Scientist: A glutamate on a surface helix stands out in this site, because several residues of the starting antibody converge on it. The target is the catalytic domain of a *Streptomyces* recombinase of the resolvase/invertase type, and the binder is an antibody Fv. Here are both, numbered sequentially along each chain.

Target: MTAPPPLAYIYDRCVTSNPALLDLRLAACTEYLAEQGWHGAGRFVDFGDDALTKGPRPEFDAMLRAMREAAGRERVCLVYDWGRLSHDLDHRQKFTDAVLATGAWLTTVGGQTVRAGAVPDGRLTAGPVIV

Starting design, the first template: VH: EVKLQESGAELVKPGASVKLSCKASGYNFLLHRLDWVKQRPGQGLEWIGNIAPVLNRVNYNEKFKNKATLTVDTSSSTAYMQLSSLTSDDSAVYYCAREDVQAGVGQRIGMGFWGQGTSVTVSS VL: DIVMTQSQKFMSTSVGDRVSITCKASQNIWNRLSWYQQKPGKSPKPLIYWVSNRYTGVPDRFTGSRSGTDFTLTISNVQSEDLADYFCEQGLGRTLTFGAGTKLELK

The predicted pose of the binder on its target:
Amino acid sequence: MTAPPPLAYIYDRCVTSNPALLDLRLAACTEYLAEQGWHGAGRFVDFGDDALTKGPRPEFDAMLRAMREAAGRERVCLVYDWGRLSHDLDHRQKFTDAVLATGAWLTTVGGQTVRAGAVPDGRLTAGPVIV
Amino acid sequence: EVKLQESGAELVKPGASVKLSCKASGYNFLLHRLDWVKQRPGQGLEWIGNIAPVLNRVNYNEKFKNKATLTVDTSSSTAYMQLSSLTSDDSAVYYCAREDVQAGVGQRIGMGFWGQGTSVTVSS
Amino acid sequence: DIVMTQSQKFMSTSVGDRVSITCKASQNIWNRLSWYQQKPGKSPKPLIYWVSNRYTGVPDRFTGSRSGTDFTLTISNVQSEDLADYFCEQGLGRTLTFGAGTKLELK
């Protein structure tokens, strides 16, 4: 095994002031990437209310920039569940497409994945959303 | 202060089972994996397996998957290891250990905190 | 499974010496290598993680290095309290593996 491990970028969106729930989700992502043998490349957490679905996401954007700068390495966006991207399915697809456009792929801690390459025009149908 | 308090020494007969405990304090039990490690007298360390309470996931060393069963009770912050069908080869000290994580990048560090060990003696 | 080989089972040294304990991985484990110290009758104590990072309270005379799949724990200016067993451990992926250990003895 000579290829370096994938770079794992943990993303979370937190709309509550309850740090225990965020900590649990981040711990789950950490344990998942450890089990996969991946290299942790950072944690990116956006705070705000449900309006984050439509509003700017500075940490998501920072994650995308870091992923672009690491082009040439396998990169994965790791979320606890798809709701961390958005509860709105249209906005979720936009954030998913943004990650795929960097050449990376996405996964949840449950192993549900989204990868480019299944559709020739570059647009992909995301896997089932689990709430 | 992080502390792992393991259960007391066990003297058991061949063929029996034993359930060892590791009570954690001084940290949030759900946020860290716990490992179990075997050491026979005068021998090295053997990794048995670990349990991630947050993922409800257990990973076993293949050698121990039919010998050891790892569980947790999150309400009491206690990890358990049951050893079944005991033989003299199971006579050893058994350690529990807590893994550390570097929070900034979310990366495993290693077994940063160890219990005092539980001696199990299987006598015929 | 990833096998960790510590080929030196015993090493004899003198106070003030420099000693190197080696560990070889059966495949690339990148920087996922830890070292532990265990004194007789005691629990293991963590020394080094990610090849070269010392745990809090570990003296500067303990250093770690890597060349490919070969890993080295170096103890400079050996002290009598350094008499112990030393174990490497790989932490890549789902399963973890210890080396068989190296016992450091004073002459």
């Amino acid at each position: 095994m000579t290829a370096p491990p994938p770079l794992a970028y943990i993303y979370d969106r937190c709309v509550t002031s309850n740090p225990a729930l965020l900590d649990l989700r981040l711990a789950a992502c950490t344990e998942y990437l450890a089990e996969q043998g991946w290299h942790g490349a950072g944690r990116f957490v956006d705070f705000g209310d449900d309006a984050l679905t439509k509003g700017p996401r500075p940490e998501f954007d920072a994650m995308l920039r870091a992923m672009r700068e690491a082009a040439g390495r396998e990169r994965v966006c790791l979320v606890y569940d798809w709701g961390r991207l958005s509860h709105d399915l249209d906005h979720r697809q936009k954030f998913t497409d943004a990650v795929l456009a960097t050449g990376a792929w996405l996964t949840t801690v449950g192993g549900q994945t989204v990868r480019a390459g299944a559709v020739p025009d570059g647009r992909l149908t995301a896997g089932p959303v689990i709430v | 202060e992080v502390k792992l308090q393991e259960s007391g020494a066990e003297l058991v007969k061949p063929g029996a089972s034993v359930k060892l405990s590791c009570k954690a304090s001084g940290y949030n039990f759900l946020l860290h994996r716990l490992d179990w490690v075997k050491q026979r007298p005068g021998q090295g360390l053997e990794w048995i397996g670990n349990i991630a309470p947050v993922l409800n996931r257990v990973n076993y060393n293949e050698k121990f998957k039919n010998k050891a069963t790892l569980t947790v009770d999150t309400s009491s912050s206690t990890a358990y290891m049951q050893l079944s069908s005991l033989t003299s080869d199971d006579s050893a000290v058994y350690y529990c250990a807590r893994e550390d994580v570097q929070a900034g990048v979310g990366q495993r560090i290693g077994m940063g905190f160890w219990g005092q060990g539980t001696s199990v003696t299987v006598s015929s | 499974d990833i096998v960790m080989t510590q080929s030196q089972k015993f090493m004899s040294t003198s106070v003030g010496d420099r000693v190197s304990i080696t560990c070889k991985a059966s495949q690339n484990i990148w920087n996922r290598l830890s070292w532990y110290q265990q004194k007789p009758g005691k629990s293991p104590k963590p020394l080094i993680y990610w090849v070269s990072n010392r745990y809090t309270g570990v003296p500067d005379r303990f250093t770690g290095s890597r060349s490919g799949t070969d890993f080295t724990l170096t103890i400079s200016n050996v002290q009598s309290e350094d008499l112990a067993d030393y174990f490497c451990e790989q932490g890549l992926g789902r399963t973890l593996t210890f080396g068989a250990g190296t016992k450091l003895e004073l002459k």

Colleague: That glutamate is target E35. In the starting model HC R57 and LC R94 form salt bridges with it, and HC N59 hydrogen-bonds to it. One turn earlier on the helix, target E31 pairs with HC R33. Beside these acids is a greasy strip, target L24, A27 and A28, covered by HC L30, L31, V54 and L55. LC W30 lies on the target's N-terminal loop, T2 to P5. Keep in mind that every structure and every ranking we discuss is computed, none is measured, and whether any of these designs truly binds is unknown.

Scientist: Start with LC L92, in CDR-L3. How would binding shift if the binder took on LC L92->P?

Colleague: It would likely weaken, by the prediction. L92 packs against target G37, and P92 has no lasting contact. LC R32 also loses its hydrogen bond to target H39, and HC N59 loses its bond to E35. New contacts from CDR-H3 to target T30, A34 and A41 don't appear to compensate. The template keeps L92.

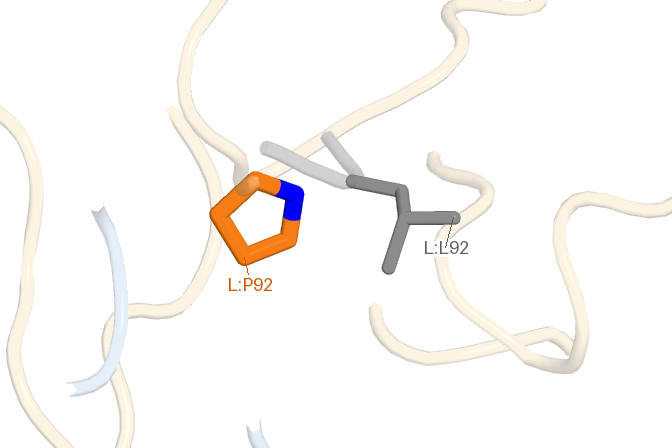
Close-up of LC L92->P, old side chain gray and new one orange, with the old binder laid onto the new pose and no target residue (these would be blue) close enough to draw. Here and below, any dashes link polar atoms that lie close in one sampled model; some don't hold up in repeat predictions, and the text doesn't count them.

Scientist: Next door is LC G93. Is the LC G93->N variant a gain or a loss, in your view?

Colleague: Seemingly a loss, as modelled. G93 only grazes target A34, E35 and G37, and N93 does little more. The damage shows in its neighbors: L92 no longer packs on G37, R94 loses its salt bridge with E35, and R32 loses H39. My inference is that a bulkier residue here disturbs the loop. G93 stays.

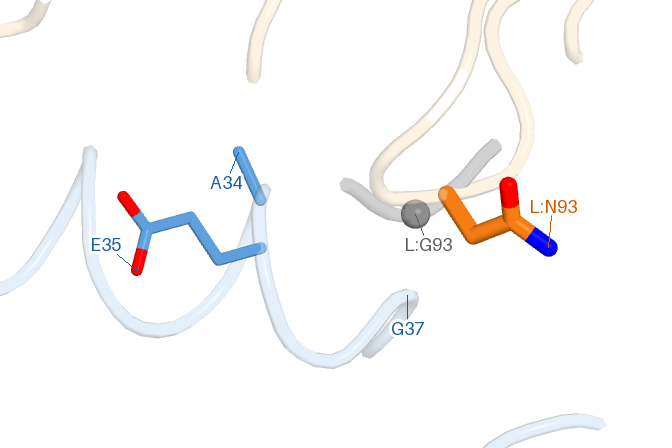
Close-up of LC G93->N with target A34, E35 and G37.

Scientist: I'm worried that HC V105->I/HC G106->L/LC G93->D/LC R94->D, two swaps in each CDR3, might wreck binding. Should I be?

Colleague: Yes, binding is predicted to worsen, and by a lot. The heavy chain actually gains contact: I105 packs on target G40, A41 and G42, and L106 on I10, L26 and R43. On the light chain, R94's salt bridge with E35 disappears, and D94 merely grazes that acid. Putting a negative charge near a glutamate probably hurts, but with four swaps at once I can't assign the blame. None is kept.

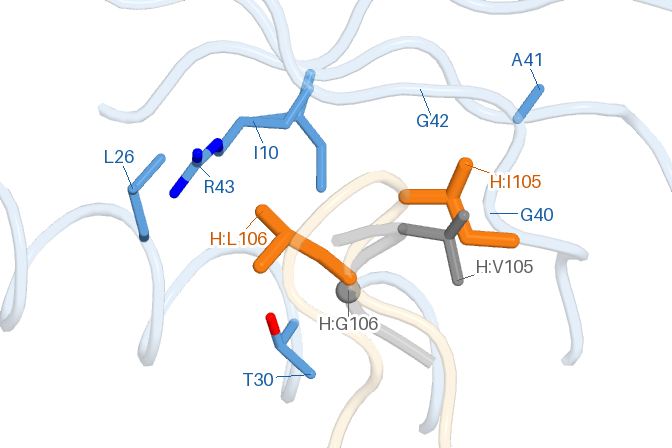
Close-up of HC V105->I and HC G106->L with target I10, L26, T30, G40, A41, G42 and R43.

Scientist: Claim: the HC G106->Y/HC Q107->W/HC R108->W/LC G93->V variant is a better binder than the template. Agree or disagree?

Colleague: Disagree; it is predicted to bind far worse. In the template, Q107's side chain hydrogen-bonds to the backbone of target G40, while the other three residues make only glancing contact. The model finds no reliable placement for the variant, so its new contacts can't be read. Three large aromatics in one loop may simply be too bulky, though the swaps aren't separated. The template is unchanged.

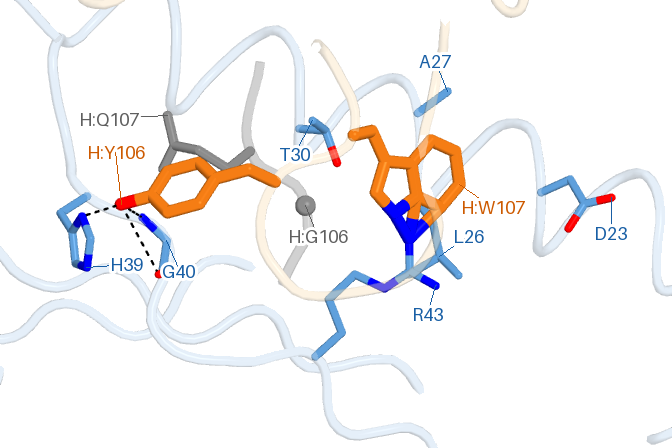
Close-up of HC G106->Y and HC Q107->W, with target L26, A27, T30, H39, G40 and R43 among the residues drawn.

Scientist: Take HC R108 by itself, at the end of CDR-H3. What would HC R108->I do to binding?

Colleague: It would probably strengthen, the prediction says. R108 just brushes target A34, whereas I108 packs on it, and a greasy side chain plausibly suits an alanine better than a charged one. The backbone of HC G106 also gains a hydrogen bond to target T30, although LC R32 loses its bond to H39. HC R108->I goes into the template.

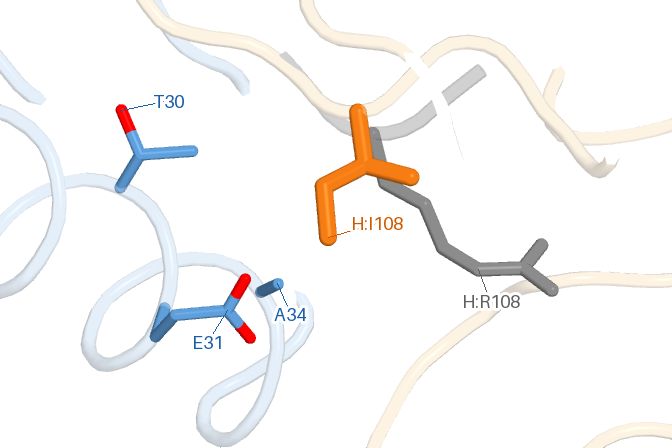
Close-up of HC R108->I with target T30, E31 and A34.

Scientist: Now HC A52, in CDR-H2, facing target E31. Would you call the HC A52->R variant a gain or a loss?

Colleague: Seemingly a loss, in the model's ranking. R52 does form a salt bridge with E31, where A52 only packed. But HC R33 stops packing on that same acid, and HC V54 lets go of target A27 and A28. The new charge pair seems to come at its neighbors' expense. A52 stays for now.

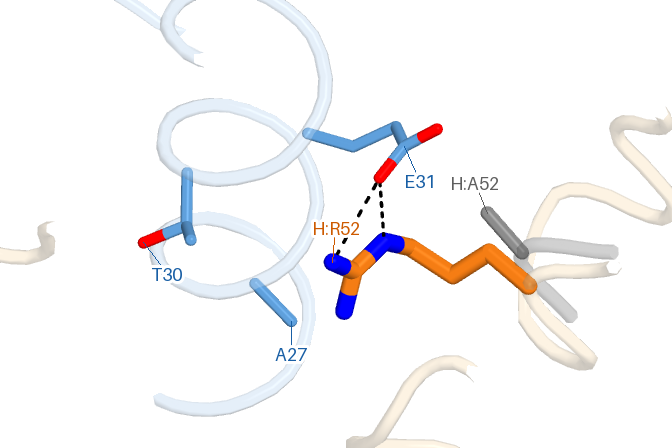
Close-up of HC A52->R with target A27, T30 and E31.

Scientist: I'm worried about LC W30->V, in CDR-L1. Might it wreck binding?

Colleague: Yes, a large loss is predicted. W30 spreads over target A3, P4, P5 and H39, and V30 keeps only P5. A broad aromatic ring probably suits this proline-rich stretch, and valine is too small to span it. W30 stays.

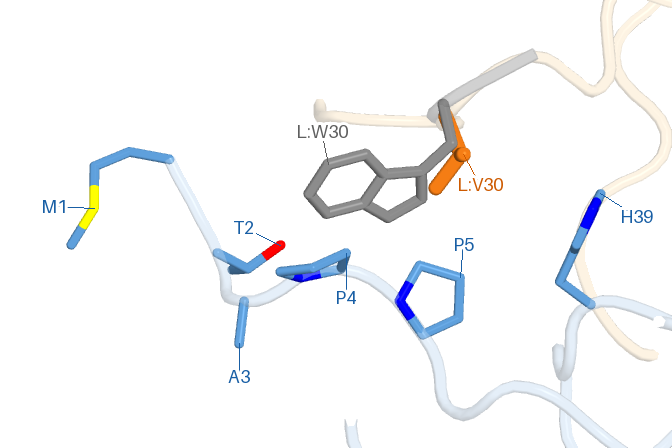
Close-up of LC W30->V with target M1, T2, A3, P4, P5 and H39.

Scientist: Claim: the HC E99->V variant, changed in CDR-H3, binds better than the template. Agree or disagree?

Colleague: Agree, it is predicted to bind better. The contacts don't explain why, as neither E99 nor V99 touches the target steadily. One tentative reading is charge: E99 is negative and sat near target E31 in the starting model, so losing it may ease some repulsion. HC E99->V joins HC R108->I in the template.

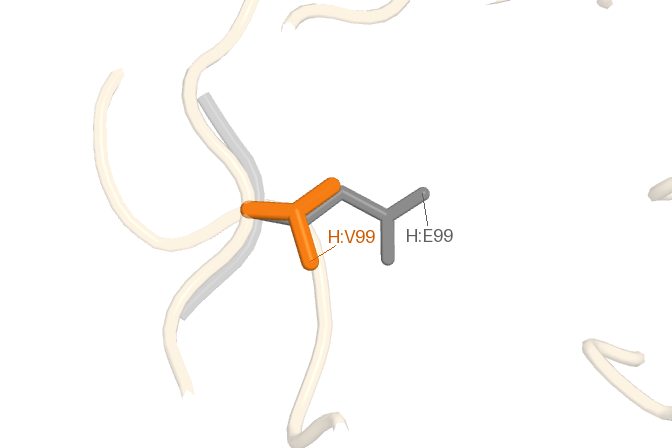
Close-up of HC E99->V, with no target residue close enough to draw.

Scientist: HC L31, in CDR-H1, touches target D23 and L24. How would binding shift with HC L31->R?

Colleague: It would likely weaken, as computed. R31 gains a salt bridge with D23 but gives up its packing on L24. LC R32 now packs on H39, which doesn't rescue the ranking. I infer that the greasy contact is worth more here than the added charge pair. L31 stays.

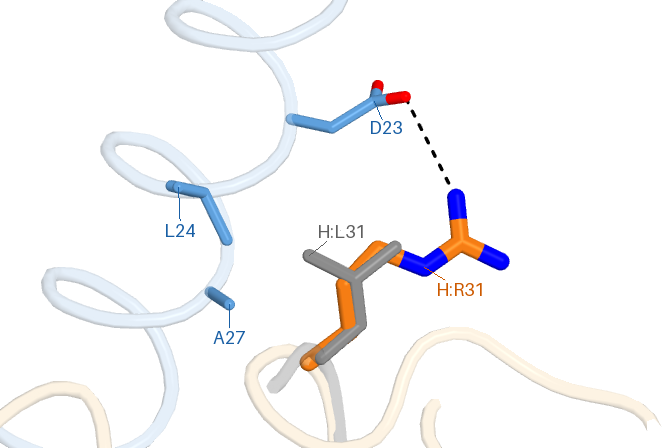
Close-up of HC L31->R with target D23, L24 and A27.

Scientist: And HC R57->S/HC G106->L/LC W30->F/LC R94->A, spread over four loops: gain or loss?

Colleague: Seemingly a loss, and a large one in the predictions. The template's R57 and R94 both form salt bridges with E35, G106's backbone bonds to T30, and W30 covers T2 to P5. The variant has no trustworthy pose, so what replaces those contacts is unknown. Removing two positive charges opposite E35 is a likely cost, but the swaps can't be told apart. All four are dropped.

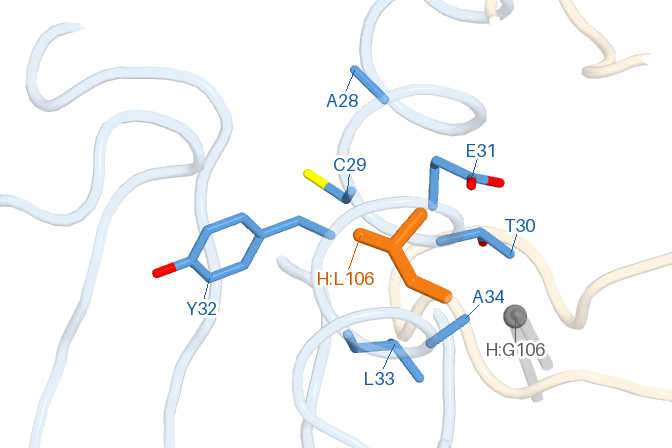
Close-up of HC G106->L, the variant laid onto the earlier design's pose, with target T30, E31, L33 and A34 among the residues drawn.

Scientist: Back to HC A52. Should I worry that HC A52->D wrecks binding?

Colleague: Yes, binding is predicted to worsen greatly. A52 packs on target E31. D52 can't be placed with confidence, but it would bring a negative charge toward a negative residue, and repulsion is the natural inference. A52 stays.

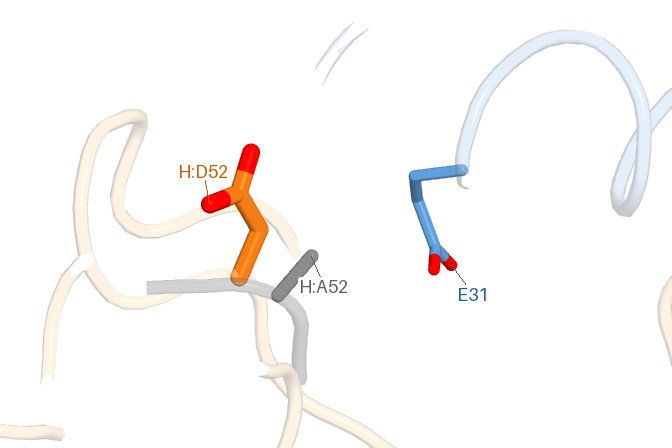
Close-up of HC A52->D, the variant laid onto the earlier design's pose, with target E31.

Scientist: Claim: HC G104->A, in CDR-H3, beats the template. Agree?

Colleague: Disagree; the prediction puts it about equal. Residue 104 holds target R43 through a backbone-to-backbone hydrogen bond, and A104 retains it. HC V105 also picks up packing on A41, with no visible benefit. An extra methyl group seems tolerated, but the template keeps G104.

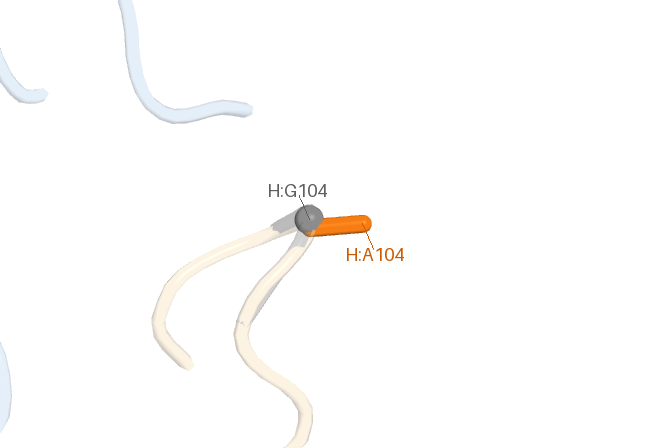
Close-up of HC G104->A, with no target residue close enough to draw.

Scientist: What if the binder took on HC A52->R/HC P53->I/LC N31->D/LC L96->T?

Colleague: It would probably strengthen, according to the model. R52 now forms salt bridges with both E31 and E35, and its side chain hydrogen-bonds to E31's backbone. HC V54 adds packing on E31. In exchange, HC R33 and LC R94 lose their salt bridges. I53 and T96 have no steady target contact, and D31 just skims H39, as N31 did. HC A52->R lost when tried alone, before HC E99->V was in place, so either the partners or the changed background may matter. All four swaps enter the template.

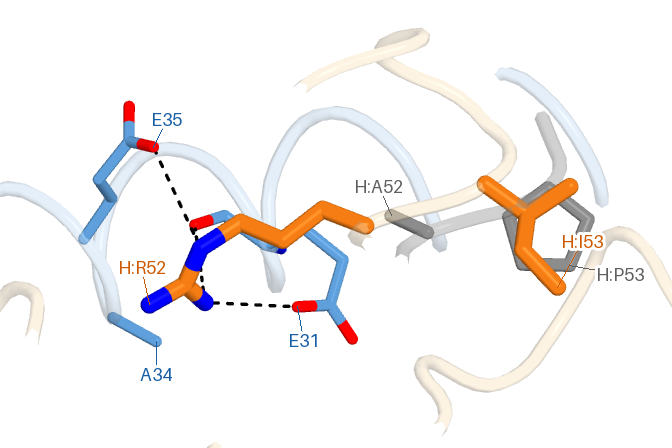
Close-up of HC A52->R and HC P53->I with target E31, A34 and E35.

Scientist: Gain or loss for HC L55->M/HC R57->N/HC N59->F/HC A103->Q, three in CDR-H2 and one in CDR-H3?

Colleague: Seemingly a loss, as predicted. N57 loses R57's grip on E35, and F59 packs on that acid where N59 hydrogen-bonded. M55 no longer reaches target Y32, while Q103 still bonds to R43. R52 also loosens its hold, though LC R94 regains its salt bridge with E35. Giving up a positive charge by E35 is a plausible cost, but the blame stays shared. The template stands.

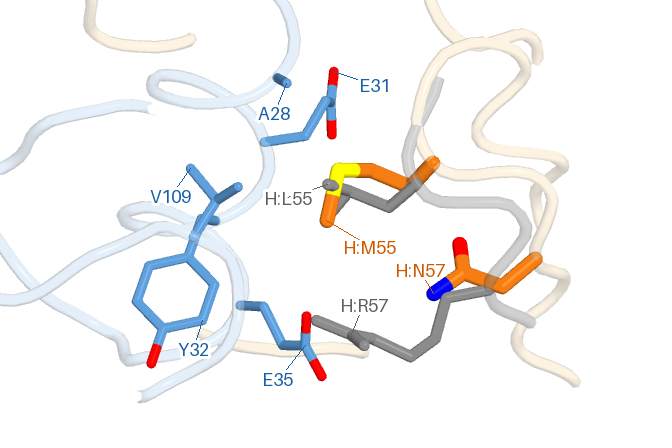
Close-up of HC L55->M and HC R57->N with target A28, E31, Y32, E35 and V109.

Scientist: I'm worried about HC L30->N/HC V54->L/LC W30->D/LC D31->I, all in CDRs 1 and 2. Should I be?

Colleague: Yes, a large drop is predicted. N30 loses target L24, and L54 keeps A27 and A28 but not L24 or E31. D30 loses everything W30 held, from T2 to P5 plus H39. I31 touches nothing steadily. Polar side chains probably fit these greasy patches poorly, but the four effects are entangled. None is carried forward.

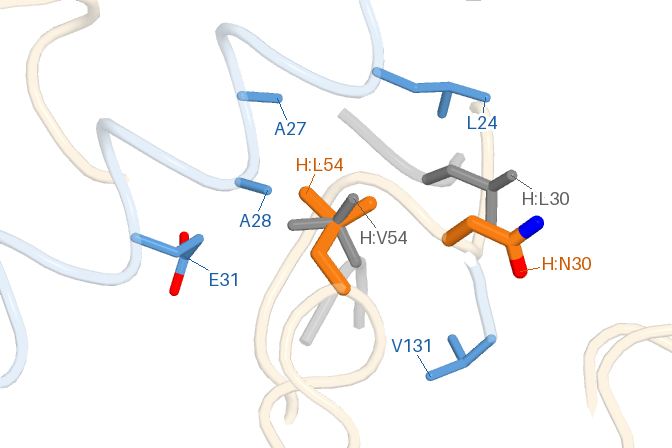
Close-up of HC L30->N and HC V54->L with target L24, A27, A28, E31 and V131.

Scientist: Claim: HC R52->W/HC G106->L/HC Q107->P/LC L92->V improves on the template. Agree or disagree?

Colleague: Disagree; it is predicted to be far worse. W52 still packs on E31 and E35, and adds A34, but has no charge to pair with the acids. V92 loses G37, and HC L30 and L31 come away from L24. L106 on H39 and P107 on L33 and A34 are new contacts that don't make up for it. Which swap does most harm is unresolved. R52 stays.

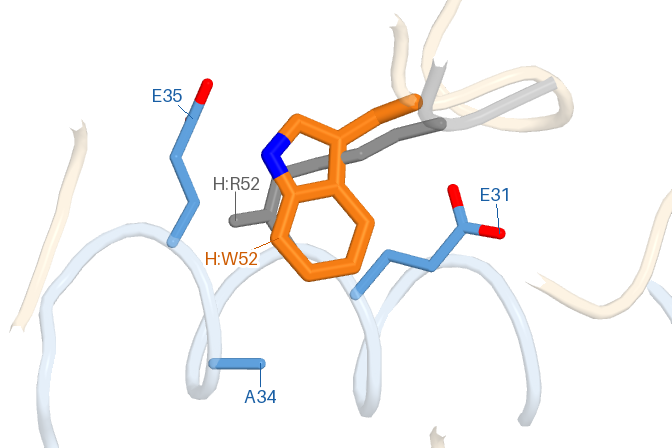
Close-up of HC R52->W with target E31, A34 and E35.

Scientist: How would binding shift with HC R33->K, in CDR-H1?

Colleague: It would probably not shift, by the prediction. K33 packs on E31 just as R33 does, and both are positive, which may be why the swap is tolerated. R52 loses its hydrogen bond to E31's backbone, without a clear penalty. The template keeps R33.

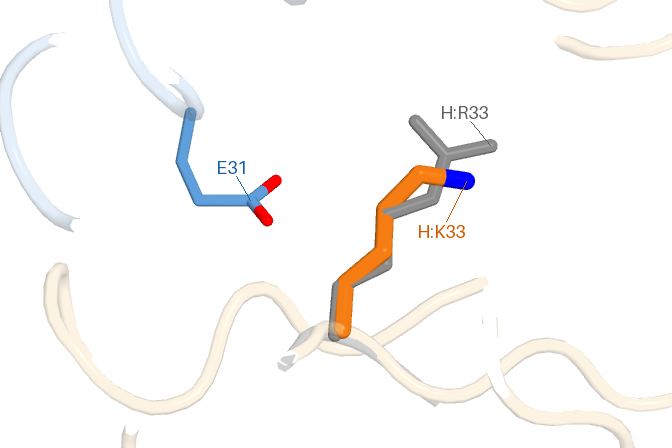
Close-up of HC R33->K with target E31.

Scientist: So which design comes out on top?

Colleague: The template as it now stands, predicted to bind far better than the start. It carries HC A52->R/HC P53->I/HC E99->V/HC R108->I and LC N31->D/LC L96->T.

Final design: VH: EVKLQESGAELVKPGASVKLSCKASGYNFLLHRLDWVKQRPGQGLEWIGNIRIVLNRVNYNEKFKNKATLTVDTSSSTAYMQLSSLTSDDSAVYYCARVDVQAGVGQIIGMGFWGQGTSVTVSS VL: DIVMTQSQKFMSTSVGDRVSITCKASQNIWDRLSWYQQKPGKSPKPLIYWVSNRYTGVPDRFTGSRSGTDFTLTISNVQSEDLADYFCEQGLGRTTTFGAGTKLELK

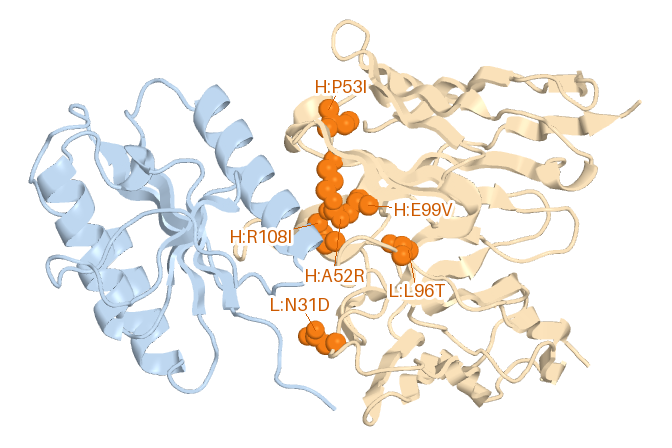
The whole final complex, target pale blue and binder pale orange, with the side chains that differ from the start as orange spheres.

Scientist: What does this target want from a binder, then?

Colleague: The predictions favor positive charge facing E31 and E35. HC 33 accepts arginine or lysine. HC R57 and LC R94 were replaced only in losing groups, so keeping them is prudent rather than proven. At HC 52, arginine helps only in company, aspartate alone is strongly disfavored, and tryptophan appears only in a losing group.

Around L24, A27 and A28, they favor greasy side chains at HC 30, 31, 54 and 55. Only L31 was tested alone, and there even a new salt bridge didn't pay for lost packing. HC 108 favors isoleucine against A34, and HC 99 prefers valine to glutamate, for reasons the contacts leave open.

On the light chain, keep the broad aromatic W30 over the N-terminal loop, leucine at 92 against G37, and glycine at 93. In CDR-H3, G104 tolerates alanine, while larger residues at G106 appear only in losing groups, which is a caution and not a verdict. Above all, avoid negative charge near the two glutamates, and don't count a new contact as a gain until you've checked what its neighbors lose.